# Reading an antibody interface with a UPF0342 protein

The target is UPF0342 protein FC27_GL000006 from Lactobacillaceae. Its site is mostly helical, with hydrophobic patches among polar and charged side chains.

Target sequence: MNIYDSANKLEQDLRASTEVSDLKLAFEAVKANDLAYKLFDKVQNEQFALQQKQMQGQEITDDDVEQMHKLTDQLQNFQEITNLMEKEKKVDSMMQELNKIISKPIAEIYQC

Starting antibody Fv: VH: QVQLVQSGAEVKKPGASVKVSCKAFGYTFFNPGVHWVRQAPGQGLEWVGWININNGNTNYAQKFQGRVTMTRDTSISTAYMELSRLRSDDTAVYYCARDGFFFPALAIWGQGTMVTVSS VL: DIQMTQSPSSVSASVGDRVTIACRASESLFFQLNWYQQRPGKAPQLLIYAVDALNSGVPSRFSGSGSGTDFTLTINSLQPEDFATYYCQQYFFPLLTFGGGTKLEIK

Computed backbone of the complex, before any changes:
Amino acid sequence: MNIYDSANKLEQDLRASTEVSDLKLAFEAVKANDLAYKLFDKVQNEQFALQQKQMQGQEITDDDVEQMHKLTDQLQNFQEITNLMEKEKKVDSMMQELNKIISKPIAEIYQC
Amino acid sequence: QVQLVQSGAEVKKPGASVKVSCKAFGYTFFNPGVHWVRQAPGQGLEWVGWININNGNTNYAQKFQGRVTMTRDTSISTAYMELSRLRSDDTAVYYCARDGFFFPALAIWGQGTMVTVSS
Amino acid sequence: DIQMTQSPSSVSASVGDRVTIACRASESLFFQLNWYQQRPGKAPQLLIYAVDALNSGVPSRFSGSGSGTDFTLTINSLQPEDFATYYCQQYFFPLLTFGGGTKLEIK
Repeated sequence: MNIYDSANKLEQDLRASTEVSDLKLAFEAVKANDLAYKLFDKVQNEQFALQQKQMQGQEITDDDVEQMHKLTDQLQNFQEITNLMEKEKKVDSMMQELNKIISKPIAEIYQC
Repeated sequence: QVQLVQSGAEVKKPGASVKVSCKAFGYTFFNPGVHWVRQAPGQGLEWVGWININNGNTNYAQKFQGRVTMTRDTSISTAYMELSRLRSDDTAVYYCARDGFFFPALAIWGQGTMVTVSS
Repeated sequence: DIQMTQSPSSVSASVGDRVTIACRASESLFFQLNWYQQRPGKAPQLLIYAVDALNSGVPSRFSGSGSGTDFTLTINSLQPEDFATYYCQQYFFPLLTFGGGTKLEIK
């Protein structure tokens, strides 16, 4: 028995799952609302800019954090984005359970 | 079932340094970030900083800039926090913790390492 | 830095009671709010993430709610194991800030 055949089957089952399908549809709904998508994209670009600032050794200031929180607060004004977050929670819950199952035989070796 | 195991308690004098280790057991983590959080006796939780164990990038709370160094050794699945120029108010339990999958949260915690700084 | 204010700092309650703990952020948060439980002498444990999502294995008597600057942890029908200190936490990479904690004591 090849464990990678099992992993490929799991990938196929994930792709077909309600949780992943709902996530995909939720993201398409965000993309279809031009204002929601532009805000989502602006938030991601600002997050990337802050990450680059940190990687260059620059301090993240209180003004940076305040501006970022004001931008991200606007995300909740869009039902499409709120729905996307809810679908991400479902996928996250599923991934946590899958990791627990997959990790169990190795975790059992190191029992405390 | 995921475990983070930290090094044992330390007693140090003011001006010294301490290096605390945090070893992961059991399995691969979702997110490469390891956070360090401390708790002085009878006090609340205080974030010290973060390290990406894959690439070594760090971010430290401003209070600890210049005194804290976080490193890792991926070959033994271990992160380290070193705090220098210790003062009596650095006496605390130091925890390591790891992020969750999609949403940033400290999902997995070590048992804590007591660091006592006394003359 | 974002300031996180918890209230009350302590609360006395009996087994079976419903308890509500408040957390206020100095800036508006979207989903960047987590709750932790810390039993005496133990490391904290993640209880709720993203405002209202229960971590794996957390009993359904725990719930989170809130938006903007105001967030609430609710414990319905307290059990003996729920007597602990509870922390809210803002997590906005790269920064984290904890609330001051709320100690839940047996009456």

Every structure and binding verdict here is computed rather than measured. Numbering is sequential along each chain. Antibody residues are marked heavy or light, and unmarked residues belong to the target.

## 1. Light N55H and L96M

Problem: Light N55 grazes Q96, while light L96 has no steady contact. Is this mutant a stronger or weaker binder than the start?

Solution: Neither; it is predicted to be about on par, so the start remains the current lead. Light H55 hydrogen-bonds to Q96, apparently adding little, and light M96 stays unengaged.

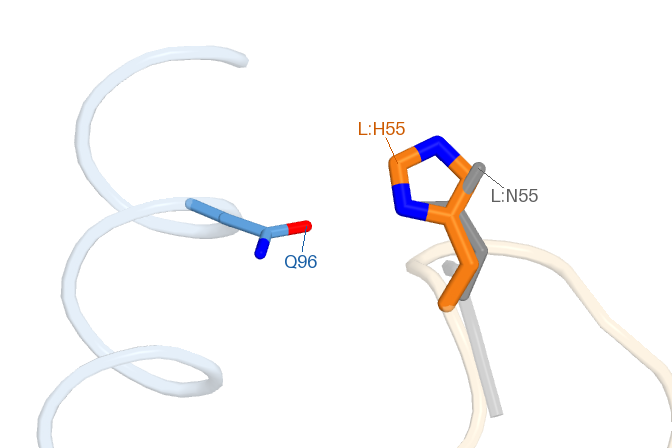
Light N55H beside Q96, with the old side chain gray, the new one orange and target residues blue. These views use one predicted model apiece and draw its polar contacts as dashes; the discussion ignores those that don't recur across predictions.

## 2. Heavy F102H, light L29S and D52Y

Problem: Heavy F102 in CDR-H3 packs against V91 and D92, light L29 skims the target, and light D52 salt-bridges K89. Are these mutations beneficial, detrimental or neutral?

Solution: Detrimental, by prediction. No reliable pose emerges, though lost hydrophobic packing and charge pairing are plausible causes.

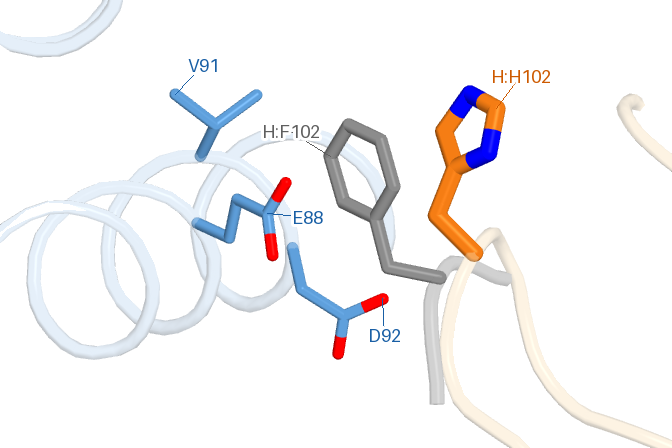
Heavy F102H laid onto the earlier pose, near E88, V91 and D92.

## 3. Light S28N and L29T

Problem: In CDR-L1, light S28 hydrogen-bonds to D73, and light L29 brushes H69, D73 and Q76. Could these mutations boost affinity?

Solution: No, they are predicted to reduce it. The pose is uncertain; asparagine may fit D73 poorly, or the leucine may support the loop.

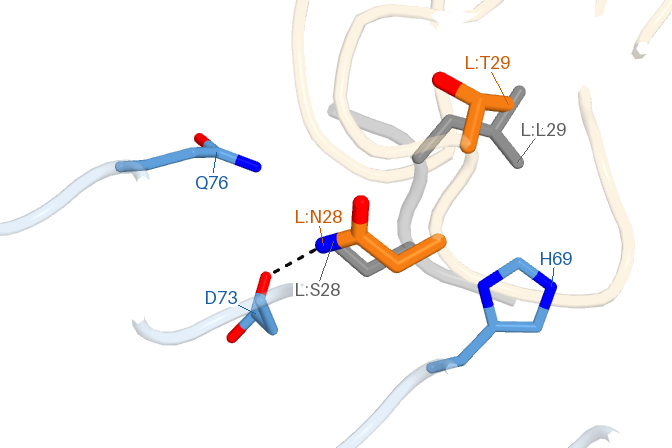
Light S28N and L29T near H69, D73 and Q76.

## 4. Heavy N57M, light F30V and Q90H

Problem: Heavy N57 grazes M55, light F30 rests on L75, Q76, I81 and M85, and light Q90 hydrogen-bonds to H69. Would these mutations hurt binding?

Solution: Yes, they are predicted to hurt. The mutant cannot be placed confidently, but valine may be too small for that largely hydrophobic patch.

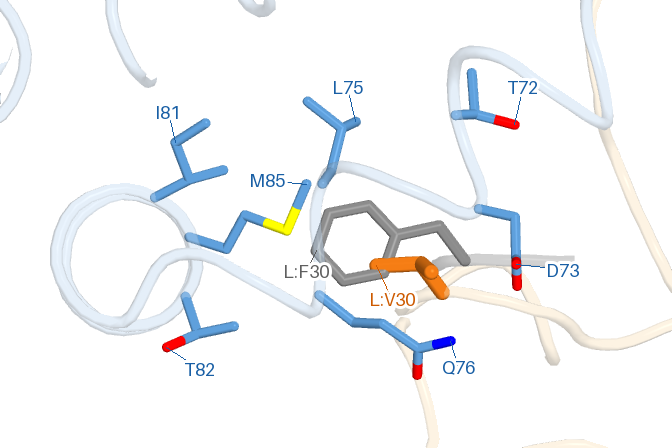
Light F30V near L75, Q76, I81 and M85.

## 5. Heavy Y27F, light Q32T and Y49R

Problem: Heavy Y27 lacks steady contacts, light Q32 grazes T72, and light Y49 in the framework hydrogen-bonds to D92 and Q96. Is this mutant worth synthesizing for tighter binding?

Solution: Yes, likely; predicted binding improves, and it becomes the current lead. Light R49 salt-bridges D92 and hydrogen-bonds to S93 and Q96, while light T32 makes no steady contact. Heavy F27 meets I106, and heavy F29 gains N99 and I102. Either packing or charge pairing could explain the gain.

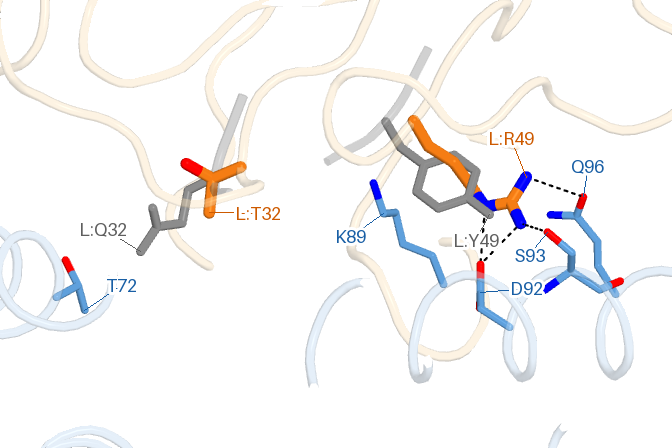
Light Y49R and Q32T near T72, D92, S93 and Q96.

## 6. Heavy F102L, light R49Y

Problem: Heavy F102 lies against V91 and D92, and light R49 pairs with D92. How do these mutations affect complex formation?

Solution: It is predicted to be strongly favored, and this mutant becomes the current lead, retaining heavy Y27F and light Q32T. Heavy L102 keeps the earlier contacts, including a backbone hydrogen bond to D92, and adds E88. Restored light Y49 packs against D92 and bonds to the K89 backbone. Elsewhere, heavy W47 gains Q54, and heavy N59 gains Q51 and M55. The smaller leucine may seat the antibody better, but neither mutation is isolated.

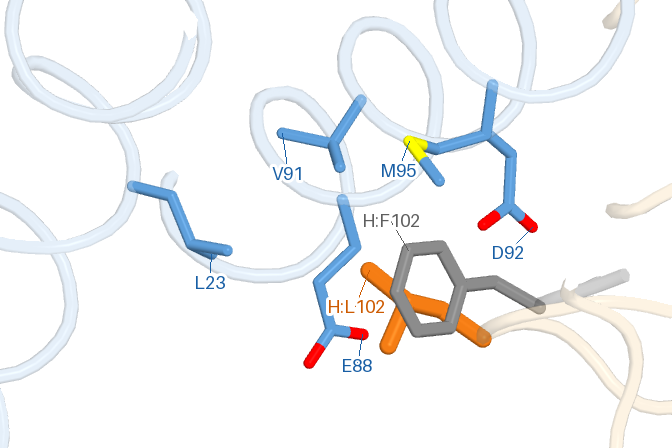
Heavy F102L near E88, V91 and D92.

## 7. Heavy F30L and G100R, light N55H

Problem: Heavy F30 packs against Q96, which light N55 grazes, and heavy G100 has no steady partner. Is this mutant stronger or weaker than the current lead?

Solution: Far weaker, by prediction. Heavy R100 salt-bridges D92, but the pose shifts, the other mutated residues disengage, and heavy F29 loses M95 and I102. Arginine's bulk may disturb CDR-H3.

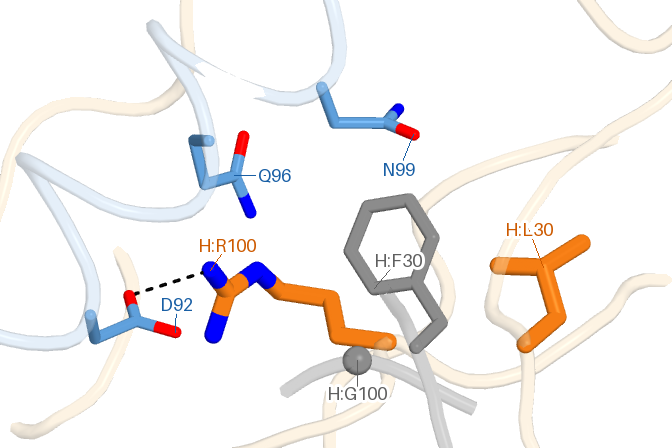
Heavy G100R and F30L near D92, Q96 and N99.

## 8. Heavy F27Y, light P94G

Problem: Heavy F27 skims N99, I102 and S103, while light P94 in CDR-L3 sits against L50, Q51 and I60. Is this pair beneficial, detrimental or neutral?

Solution: It is predicted to be highly detrimental. Heavy Y27 gains a backbone hydrogen bond to S103, but light G94 loses proline's contacts. Glycine probably leaves a gap and loosens the loop.

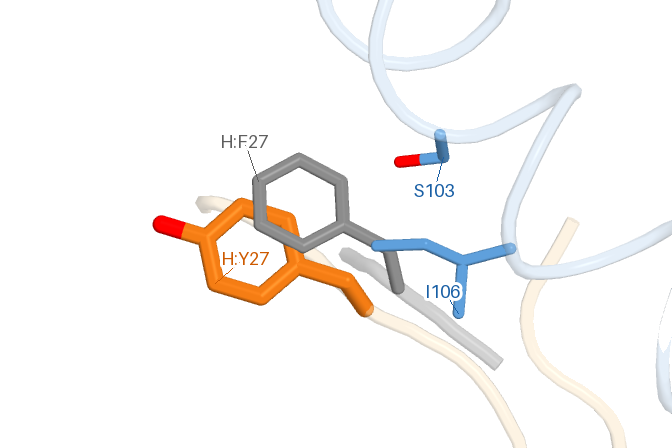
Heavy F27Y near S103 and I106, with the old binder laid onto the new pose.

## 9. Heavy T28G, light P94G

Problem: Heavy T28 brushes N99, and light P94 touches L50, Q51 and I60. Could two glycines boost affinity?

Solution: No, predicted binding falls sharply. Neither glycine holds a contact, and heavy W47 and N59 lose their packing against Q54. A second drop, now with heavy F27 intact, casts suspicion on removing the proline.

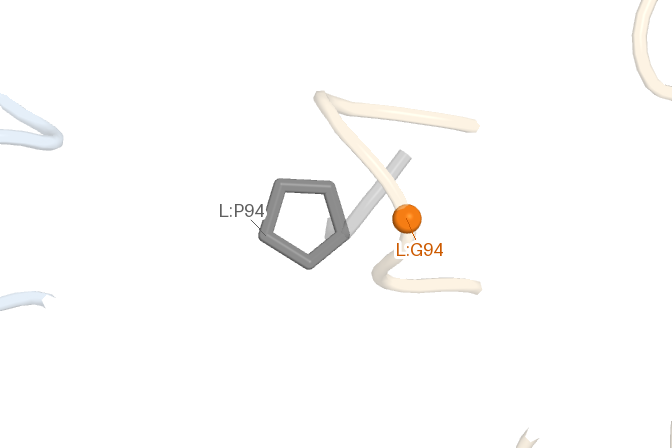
Light P94G, with the old binder laid onto the new pose and no target residue close enough to draw.

## 10. Heavy F27Y, light F92L and P94G

Problem: Light F92 contacts Q47, M68 and T72, light P94 covers the L50 patch, and heavy F27 grazes S103. Would these mutations hurt binding?

Solution: Yes, they are predicted to hurt badly. Light L92 moves to V65 and H69, and light G94 only brushes Q54. Heavy Y27 engages S103 and I106, apparently too little to offset the disrupted CDR-L3 packing.

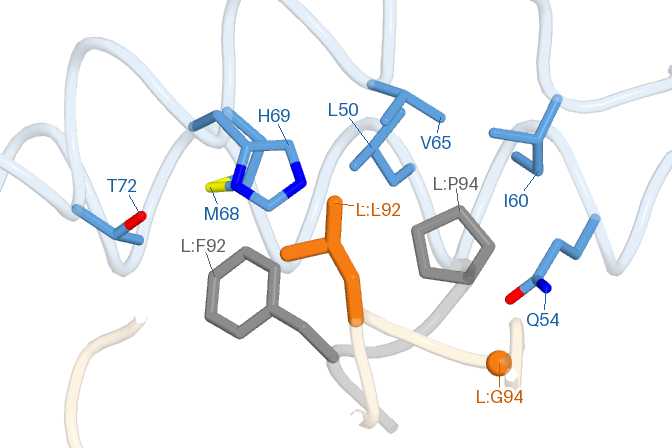
Light F92L and P94G near L50, Q54, V65, M68 and H69.

## 11. Heavy F27Y, light P94Y

Problem: Heavy F27 touches the target lightly, and light P94 nestles against L50, Q51 and I60. Is the double tyrosine mutant worth synthesizing?

Solution: No, it is expected to bind far worse. Heavy Y27 again reaches S103 and I106, but light Y94 merely skims Q51 and Q54. Since both smaller and larger replacements fare poorly, proline's compact, rigid shape probably matters.

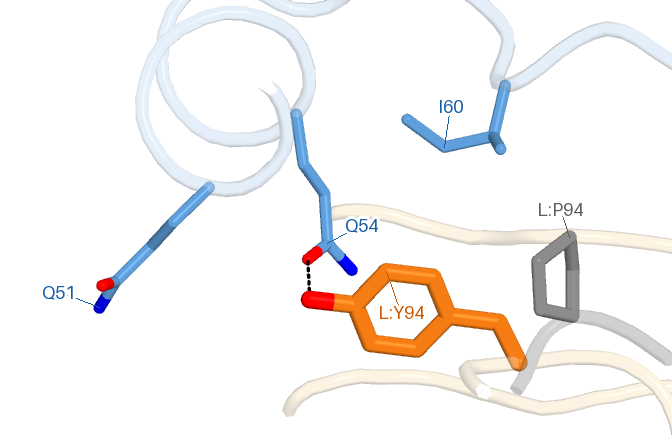
Light P94Y near Q51, Q54 and I60, with the old binder laid onto the new pose.

## 12. Heavy F29N, light D52R and L95D

Problem: Heavy F29 covers M95, N99 and I102, light D52 pairs with K89, and light L95 contacts L50, I60 and M68. What happens to complex formation?

Solution: It is predicted to be strongly disfavored, with no dependable pose. Polar side chains likely suit neither hydrophobic patch, and arginine may repel K89.

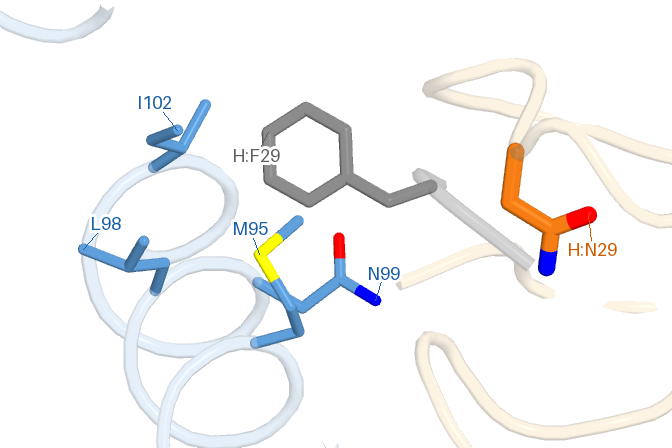
Heavy F29N laid onto the earlier pose, near M95, N99 and I102.

## 13. Heavy F29S and F30W, light F30Y

Problem: Heavy F29 covers the I102 patch, heavy F30 touches Q96, and light F30 occupies the I81 patch. Is this mutant stronger or weaker than the current lead?

Solution: Weaker, as modeled. Heavy S29 disengages, heavy W30 meets M95, and light Y30 trades I81 for a hydrogen bond to T82. Losing heavy F29's packing may outweigh these gains.

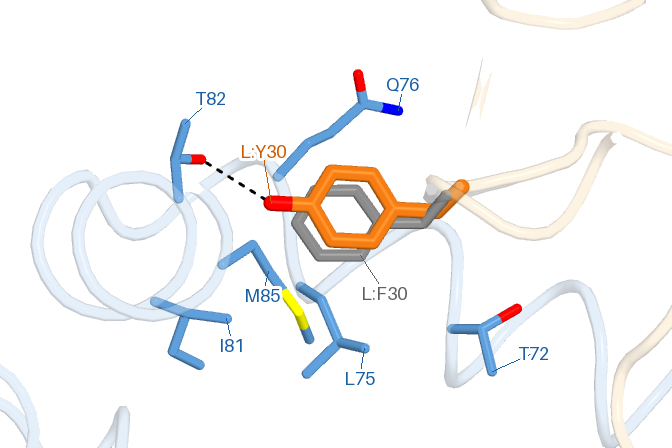
Light F30Y near L75, I81, T82 and M85.

## 14. Light E27F and D52P

Problem: Light E27 lies against H69 and like-charged E66, while light D52 salt-bridges K89 near like-charged E86. Are these mutations beneficial, detrimental or neutral?

Solution: Strongly detrimental, by prediction. Without a trustworthy pose, contacts cannot explain it; losing the salt bridge or distorting CDR-L2 may cost more than relieving repulsion saves.

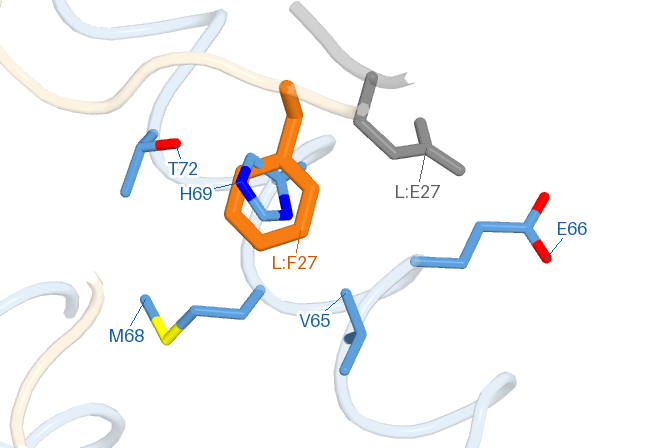
Light E27F laid onto the earlier pose, near E66 and H69.

## 15. Heavy T58Y, L102F and F103Y

Problem: Heavy T58 grazes M55, heavy L102 contacts E88, V91 and D92, and heavy F103 rests on M85, E88 and K89. Could these larger residues boost affinity?

Solution: No, predicted binding drops steeply. Heavy Y58 packs against M55, and heavy F102 adds L23. Heavy Y103 hydrogen-bonds to the M85 backbone but loses its own backbone bond to D92, and heavy W47 leaves Q54. The added bulk may unseat the antibody.

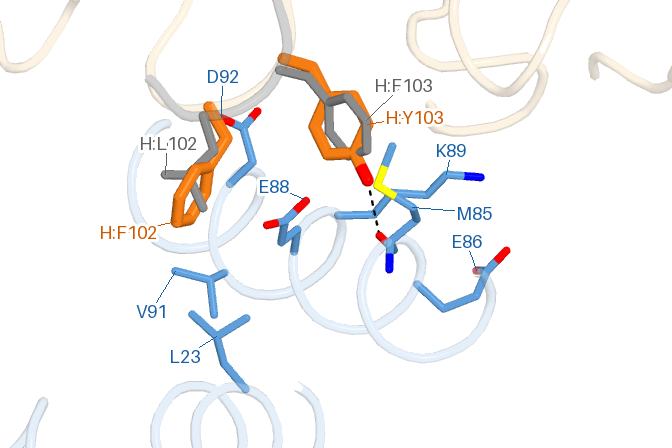
Heavy L102F and F103Y near L23, M85, E88, V91 and D92.

## 16. Heavy T28Q, light N55H and F93L

Problem: Heavy T28 brushes N99, light N55 grazes Q96, and light F93 packs against Q51 while its backbone bonds to Q47. Would these mutations hurt binding?

Solution: No real effect is predicted, and the current lead stays. All three replacements preserve those contacts, suggesting tolerant positions; a backbone bond needs no particular side chain.

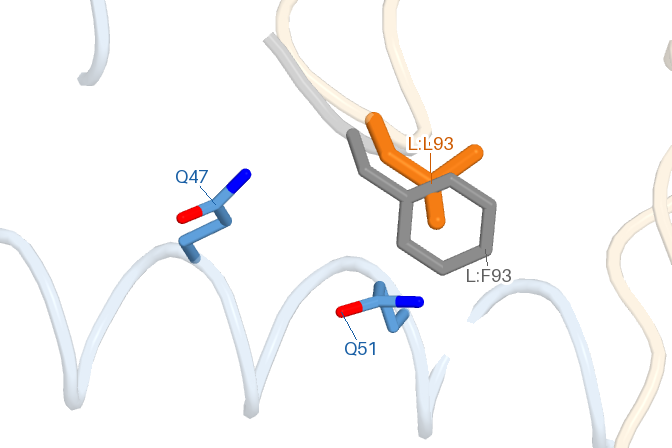
Light F93L near Q47 and Q51.

## What the target wants

Mutant 6 is the best overall. It carries heavy Y27F, heavy F102L and light Q32T, and is predicted to bind far better than the start.

Final sequence: VH: QVQLVQSGAEVKKPGASVKVSCKAFGFTFFNPGVHWVRQAPGQGLEWVGWININNGNTNYAQKFQGRVTMTRDTSISTAYMELSRLRSDDTAVYYCARDGFLFPALAIWGQGTMVTVSS VL: DIQMTQSPSSVSASVGDRVTIACRASESLFFTLNWYQQRPGKAPQLLIYAVDALNSGVPSRFSGSGSGTDFTLTINSLQPEDFATYYCQQYFFPLLTFGGGTKLEIK

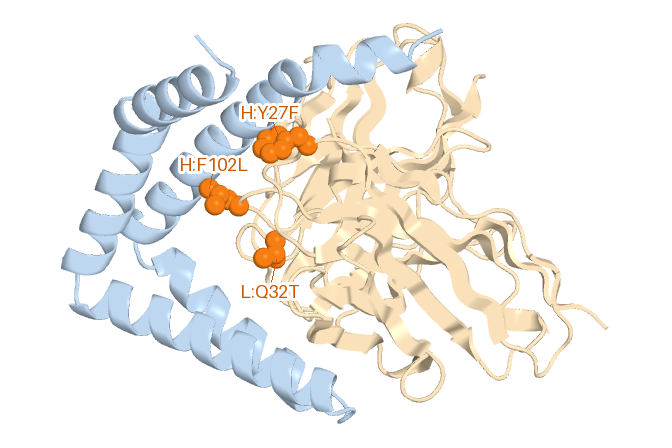
The final complex, with the target pale blue, the binder pale orange and side chains that differ from the start as orange spheres.

Because the mutations come in groups, preferences at single positions are inferences. The predictions favor hydrophobic anchors spread across the site: heavy F29 on M95 and I102, light F30 on L75, I81 and M85, light F92 on M68, and light P94 and L95 on the patch around L50 and I60. In CDR-H3 they favor leucine at heavy 102 beside phenylalanine at heavy 103, both with backbone bonds to D92.

They also favor keeping polar partners: light D52 for K89, light S28 for D73, light Q90 for H69 and heavy N59 for Q54. They disfavor shrinking the anchors or making them polar, replacing light P94, and adding bulk to CDR-H3, even when a new hydrogen bond or salt bridge appears.